Designing an antibody against undecaprenyl-diphosphatase

Target, undecaprenyl-diphosphatase from Cytophagales: MLEAIKQADREGFLWLNGHHAEWLDVVMYWVSDRWIWIPFYLWLIYLIFRTYGRQGWVLLLGLVVATALADRISSGFFKPYFERLRPCHDPLLADRVHLLQAHCGGTYGFISSHAANTFALATYLWLAWRKKIPASALLFAWATLVSYSRIYAGVHFPLDVLTGGLLGVGLAFLCFRSVAWIEERYRPIKT

Starting antibody Fv, with heavy (HC) and light (LC) chains each numbered sequentially: VH: QVQLVQSGAEVKKPGSSVKVSCKASGGTFREGSISWVRQAPGQGLEWMGGIFLYDGVTNYAQKFQGRVTITADESTSTAYMELSSLRSEDTAVYYCARYGFLKEDDGYTLVNGLAIWGQGTTVTVSS VL: QSALTQPASVSASPGQSITISCTGTSSDDYYWNYISWYQQHPGKAPKLLIFDVNQRLSGVSHRFSGSKSGNTASLTISGLQAEDEADYYCSSRRYYNRQVFGTGTKVTVL

Co-folded model of the target and the binder:
Amino acid sequence: MLEAIKQADREGFLWLNGHHAEWLDVVMYWVSDRWIWIPFYLWLIYLIFRTYGRQGWVLLLGLVVATALADRISSGFFKPYFERLRPCHDPLLADRVHLLQAHCGGTYGFISSHAANTFALATYLWLAWRKKIPASALLFAWATLVSYSRIYAGVHFPLDVLTGGLLGVGLAFLCFRSVAWIEERYRPIKT
Amino acid sequence: QVQLVQSGAEVKKPGSSVKVSCKASGGTFREGSISWVRQAPGQGLEWMGGIFLYDGVTNYAQKFQGRVTITADESTSTAYMELSSLRSEDTAVYYCARYGFLKEDDGYTLVNGLAIWGQGTTVTVSS
Amino acid sequence: QSALTQPASVSASPGQSITISCTGTSSDDYYWNYISWYQQHPGKAPKLLIFDVNQRLSGVSHRFSGSKSGNTASLTISGLQAEDEADYYCSSRRYYNRQVFGTGTKVTVL
């Protein structure tokens, strides 16, 4: 059962990673880079305070906690516990992988921290903004794009990305509900 | 240590075909791929094609598309290259080669170069 | 696929340094991260010296070094010795393990 799932995951990876082009390599290299999104994150922080005023500090703290937990659980528990090799370290696949970056990164890839972090961010902010900024649902498209870029870059299997995303969504719900409960006790969050 | 041992020299007539073998030893056969490279007398190296040993997917250079067939037999740890419709300009030394790996902890890092070569098989096409 | 362009020959005296160029027809920086260099003595199979532009394979002399600039990769042999007289090929790894070899350079030690 587990080996059949892993084999299907490898075959799905090969299909997705095998669909690439020179121009798309450039695009996905930058999409996968963590530093290029900093202006986008600063803009999101600005919007948090624009929409929630001083209560934006509590929302921002919740977001930071959600993303930090997503990162710590994915890297601190899942990767060392399951010890699943990344595609670029897997001897069955490594010489077929379209590897976008100069090196493969860490040995283990289950689950994807990029997927966990981006889906945590998207879910948390969507919950905060679904009434105020309906276009916030586009954050899920962004999270999907970043997550897809990890498969394109050759560093994660589709299952790494899927489970990472699910973890991120779950942690964002937990943290958002916790923030809402705290704000209700002291000062309710205005819509 | 992985080693590649190729079949012996062959003399063929124009229009016939040749099948060169490449036996891998000292490692896990299914890991990686086998590439085929030829070198005509006094000429440079020319990549012909390769096979991914995991799933048997092949890839051929456009120049040889339709004339070359690359196969592998996991039970004997042997890859094969068959070149059909031979011409005198197909006279060359044919090499099989693999990418290398640097072993790390429980995984491997690919050496992005053909680190392991067979001894070469001379194929002479003459009437 | 076009071969990578190398000079046909390069010569120098023992102890001197030489540089072999390898020029592509495209300025695609992605594939220039996967340049490798091979040494071939007469009657022998090629031997991998350098991979990933500048990484020496274990057991290769530190006299061999690689670099790139734009769509040109270079192999430098410092302190040229008699055993360095051979043919040298660059190669670019493409996706699906396709290989593009250079035209080859004969190095002569005077």

All structures and binding outcomes here were predicted, not measured.

The first design changed HC glutamate 31 to valine and HC aspartate 55 to glutamine. Glu31 had rested on target Pro91, and Asp55 had formed a salt bridge with target Arg96. The edits appeared to impair predicted binding. No reliable complex emerged, and losing the charge pair was one plausible cause.

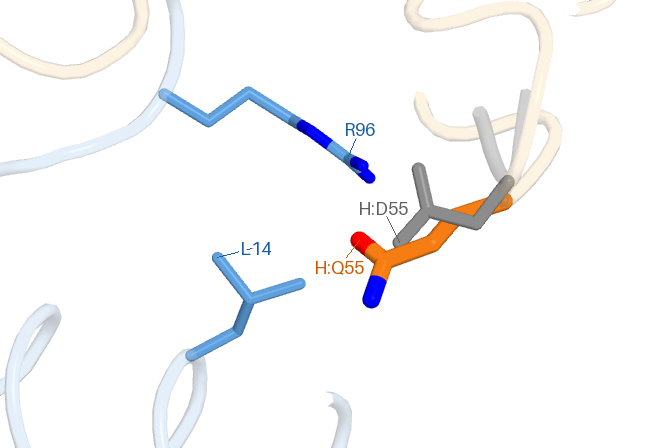
HC aspartate 55 to glutamine near target Leu14 and Arg96, with the old side chain gray, the new one orange and target residues blue. These views use one predicted model apiece and draw its polar contacts as dashes; the text goes by what most predictions agree on, which may be fewer bonds.

Again from the start, a design changed HC serine 33 to glutamate and LC arginine 93 to glycine. Both had hydrogen-bonded to target Asp95. The modelled effect was unfavorable. The pose was uncertain, but glutamate may have repelled Asp95, and glycine had no side chain to replace arginine's bond.

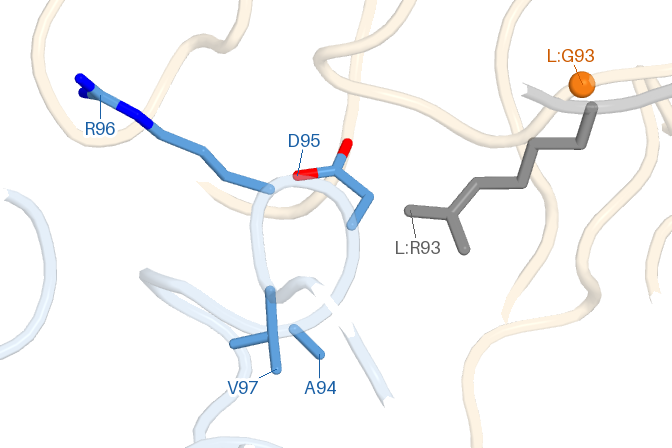
LC arginine 93 to glycine, overlaid on the earlier pose, near target Asp95, Arg96 and Val97.

Next came HC serine 33 to arginine, LC tyrosine 30 to asparagine and LC tyrosine 31 to phenylalanine. Ser33 had bonded to target Asp95, Tyr30 had engaged target Leu99 and Leu100, and Tyr31 had no stable contact. Predicted impairment followed, without a dependable pose. Despite its complementary charge, arginine may have been too bulky.

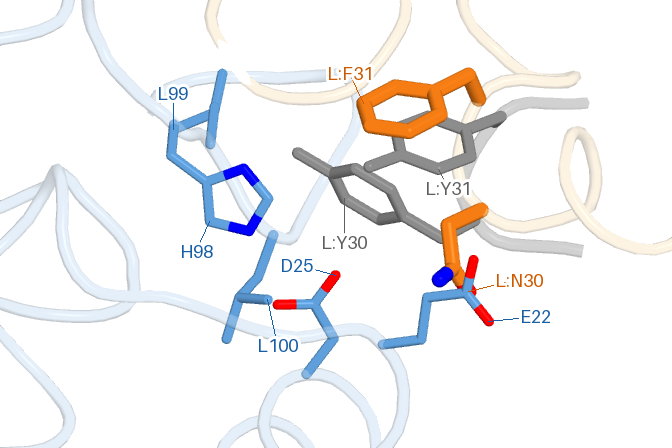
LC tyrosine 30 to asparagine and tyrosine 31 to phenylalanine near target His98, Leu99 and Leu100.

Another design changed HC glutamate 31, against target Pro91, to tyrosine, and HC tyrosine 99, which grazed target Asp95, to phenylalanine. These edits appeared to improve predicted binding, making this the best design so far. Tyr31 covered both Pro91 and Leu92 of the target, and Phe99 settled against Asp95. An aromatic ring probably suited the nonpolar proline and leucine better than an acid, though neither edit was tested alone.

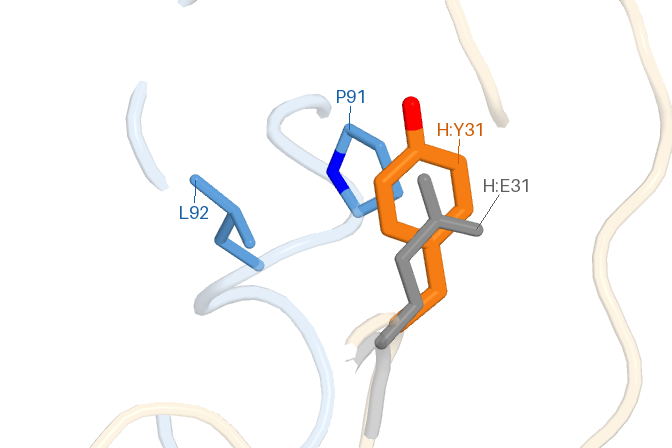
HC glutamate 31 to tyrosine beside target Pro91 and Leu92.

On that background came HC phenylalanine 52 to glutamate and HC valine 57 to aspartate. Both had touched target Arg96, and Phe52 also met Asp95. The computed effect was about neutral, so neither was kept. Glu52 formed a salt bridge with Arg96 but sat near the like-charged Asp95, while Asp57 scarcely reached Arg96. Gains and losses may have cancelled.

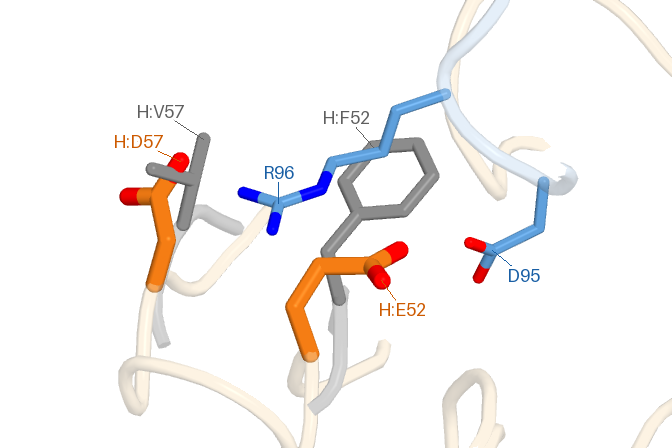
HC phenylalanine 52 to glutamate and valine 57 to aspartate beside target Asp95 and Arg96.

The HC then received tyrosine 31 to aspartate, phenylalanine 99 to tyrosine and leucine 110 to tyrosine. The old residues had covered target Pro91 and Leu92, Asp95, and Ala94 and Asp95, respectively. What followed was a large predicted impairment, with no trustworthy pose. Aspartate probably covered the nonpolar patch poorly, and Tyr110 may have crowded its site.

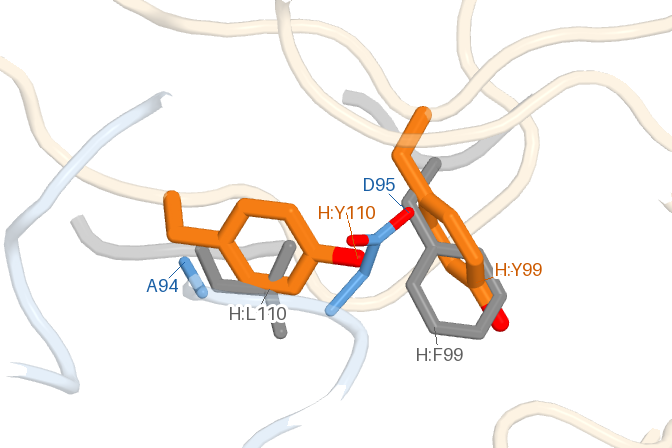
HC leucine 110 to tyrosine and phenylalanine 99 to tyrosine near target Ala94 and Asp95.

Another design combined HC phenylalanine 99 to tyrosine, HC threonine 109 to tyrosine and LC arginine 98 to lysine. Phe99 had touched target Asp95, Thr109 had brushed target His89, and Arg98 had no lasting contact. The edits appeared to leave predicted binding unchanged and were dropped. Tyr109 leaned on His89 and hydrogen-bonded to target Thr107, to no net benefit. Tyr99 still met Asp95, suggesting either ring was acceptable there.

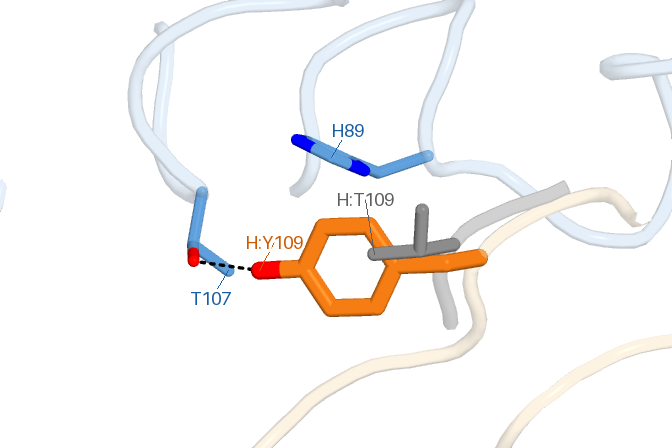
HC threonine 109 to tyrosine beside target His89 and Thr107.

HC phenylalanine 101 to tyrosine was then paired with LC tyrosine 96 to tryptophan. The old rings had lain against target Pro91 and Arg96, respectively. The model showed essentially no effect, and the pair was set aside. Both contacts persisted, and Tyr101 added a hydrogen bond to the Pro91 backbone. An added bond evidently did not guarantee a gain.

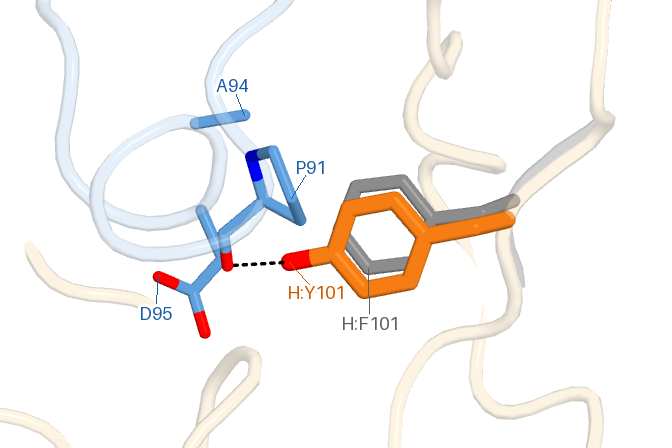
HC phenylalanine 101 to tyrosine near target Pro91, Ala94 and Asp95.

HC phenylalanine 101 to tyrosine returned with LC tyrosine 30 to asparagine and LC tyrosine 95 to arginine. In the current model, Phe101 had touched target Pro91, Tyr30 had grazed target Asp25, and Tyr95 had contacted target Gly18, His20 and His98. Predicted enhancement followed, and this became the best design so far. Arg95 hydrogen-bonded to His20, lay along target Ala21 and Glu22, and formed a salt bridge with Asp25. Tyr101 again bonded to Pro91, while Asn30 made only light contacts. A positive charge probably suited this acidic patch, though the edits shared the credit.

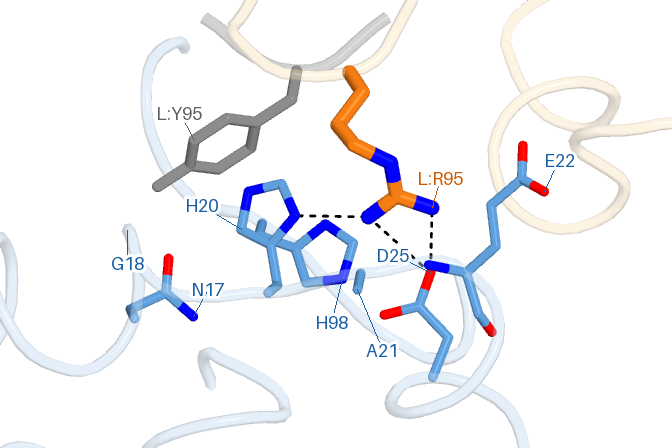
LC tyrosine 95 to arginine among target His20, Ala21, Glu22 and Asp25.

From there, a design changed HC tyrosine 108 to arginine and LC asparagine 33 to serine. They had rested on target Pro91 and Ala102, respectively. The edits appeared to impair predicted binding severely. No pose could be trusted, but removing a ring from the proline was a plausible cause.

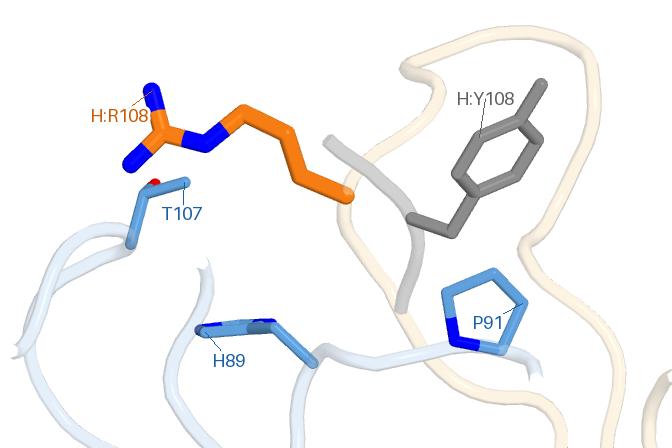
HC tyrosine 108 to arginine, overlaid on the earlier pose, near target His89, Pro91 and Thr107.

Next were HC glutamate 104 to leucine and LC arginine 94 to glutamine, neither of which had touched the target steadily. The modelled effect was favorable, giving a new best design so far. The new residues made no steady contact either, so direct contacts did not explain the gain. Elsewhere, HC Phe52 met target Asp95 and LC Asn30 bonded to the backbone of target Gln101, perhaps because the loops had shifted.

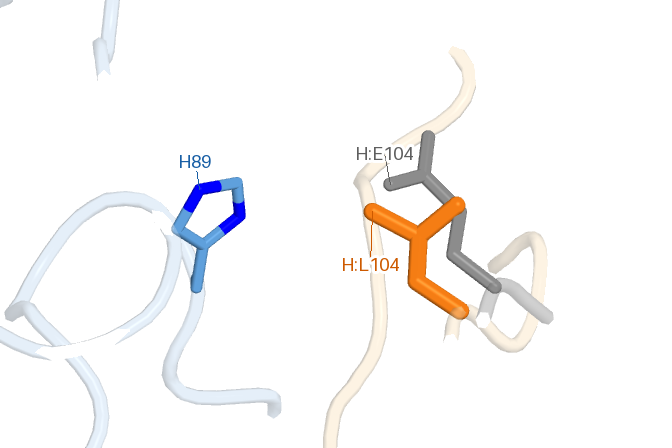
HC glutamate 104 to leucine, with target His89 shown.

That binder received HC serine 33 to methionine and LC tyrosine 31 to histidine. Ser33 had bonded to target Asp95, and Tyr31 now had both a hydrogen bond and close contact with target His98. Predicted binding declined. Met33 kept only its backbone bond, His31 lost steady contact, and LC Asn30 lost its hold on target Leu99 and Leu100. Both discarded hydroxyl groups may have mattered.

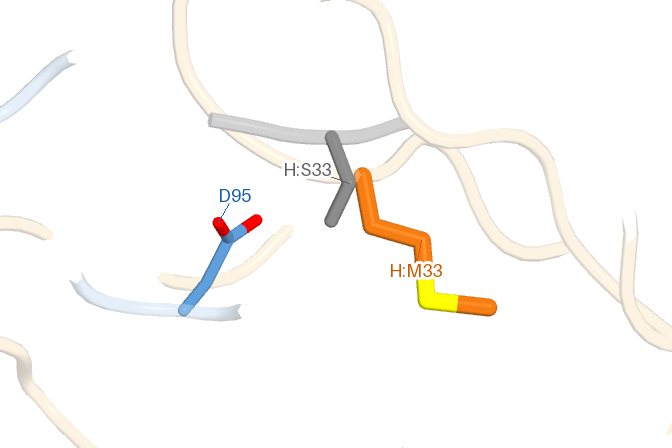
HC serine 33 to methionine beside target Asp95.

Another design made the reversions LC asparagine 30 to tyrosine and LC arginine 95 to tyrosine. Asn30 had engaged target Leu99, Leu100 and Gln101, and Arg95 had spanned target His20 to Glu22 and paired with Asp25. The edits appeared to impair predicted binding greatly. Tyr30 only skimmed target His98, and Tyr95 touched His20 and His98 without the salt bridge. This supported the earlier LC pair without separating its members.

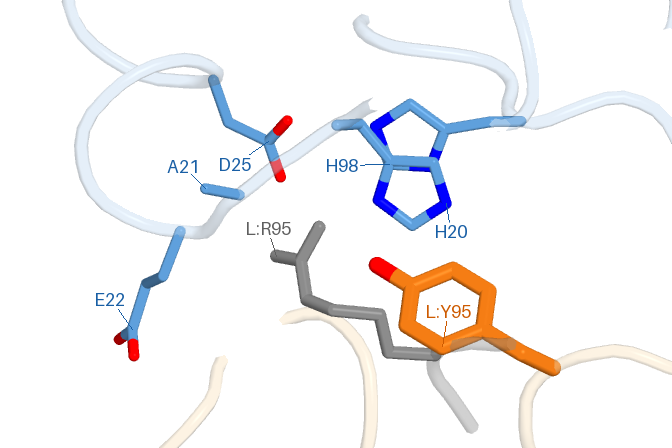
LC arginine 95 to tyrosine near target His20, Glu22, Asp25 and His98.

HC valine 57 to isoleucine was then combined with LC tyrosine 34 to tryptophan. The old residues had touched target Arg96 and Ala102, respectively. The computed effect was unfavorable. Both contacts survived and Trp34 also reached target Leu99, so the contacts left the decline unexplained.

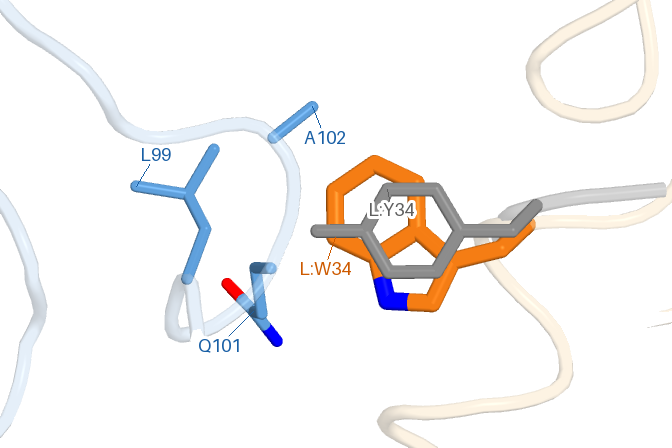
LC tyrosine 34 to tryptophan near target Leu99, Gln101 and Ala102.

A further design changed HC aspartate 106 to asparagine and LC asparagine 30 to aspartate. Asp106 had only brushed target Leu85 and Tyr108, whereas Asn30 had bonded to the backbone of target Leu99 and Gln101. Predicted impairment followed. Asn106 stayed marginal, while Asp30 lost those bonds and sat near target Asp25. Repulsion and the loss of the amide's hydrogen-bond donor were likely causes.

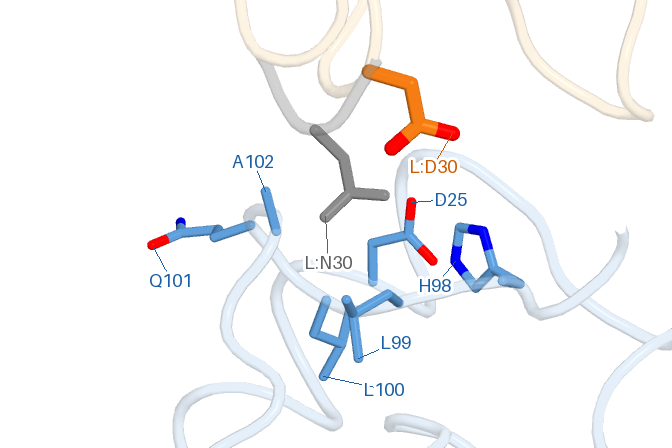
LC asparagine 30 to aspartate near target Asp25, Leu99 and Gln101.

The best design overall carried HC Tyr31, Phe99, Tyr101 and Leu104 with LC Asn30, Gln94 and Arg95. It was predicted to bind far better than the start, with moderate confidence in its interface.

Its sequence was: VH: QVQLVQSGAEVKKPGSSVKVSCKASGGTFRYGSISWVRQAPGQGLEWMGGIFLYDGVTNYAQKFQGRVTITADESTSTAYMELSSLRSEDTAVYYCARFGYLKLDDGYTLVNGLAIWGQGTTVTVSS VL: QSALTQPASVSASPGQSITISCTGTSSDDNYWNYISWYQQHPGKAPKLLIFDVNQRLSGVSHRFSGSKSGNTASLTISGLQAEDEADYYCSSRQRYNRQVFGTGTKVTVL

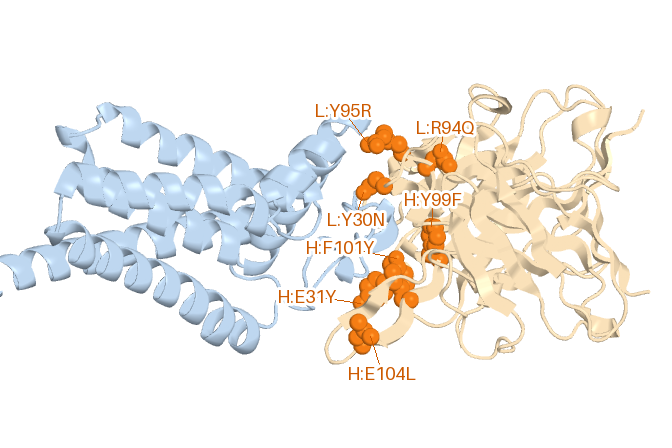
The final complex, with the target pale blue, the binder pale orange and side chains differing from the start as orange spheres.

The predictions favored aromatic rings at HC 31, 101 and 108 around target Pro91 and Leu92, with HC Tyr54 covering target Arg10, Leu14, Leu92 and Leu93. Around target Asp95 they favored a small hydroxyl at HC 33, a ring at HC 99 and leucine at HC 110, and beside target Arg96, an acid at HC 55. On the LC, they favored arginine at 95 for target Asp25, a neutral amide at 30 for the backbone of target Leu99 and Gln101, and tyrosine at 31 for target His98.

Because edits came in groups, these preferences remained inferences. The predictions argued against larger residues at HC 33, charged replacements for the rings on target Pro91, and an added acid near target Asp25. They did not reliably reward extra bulk or contacts.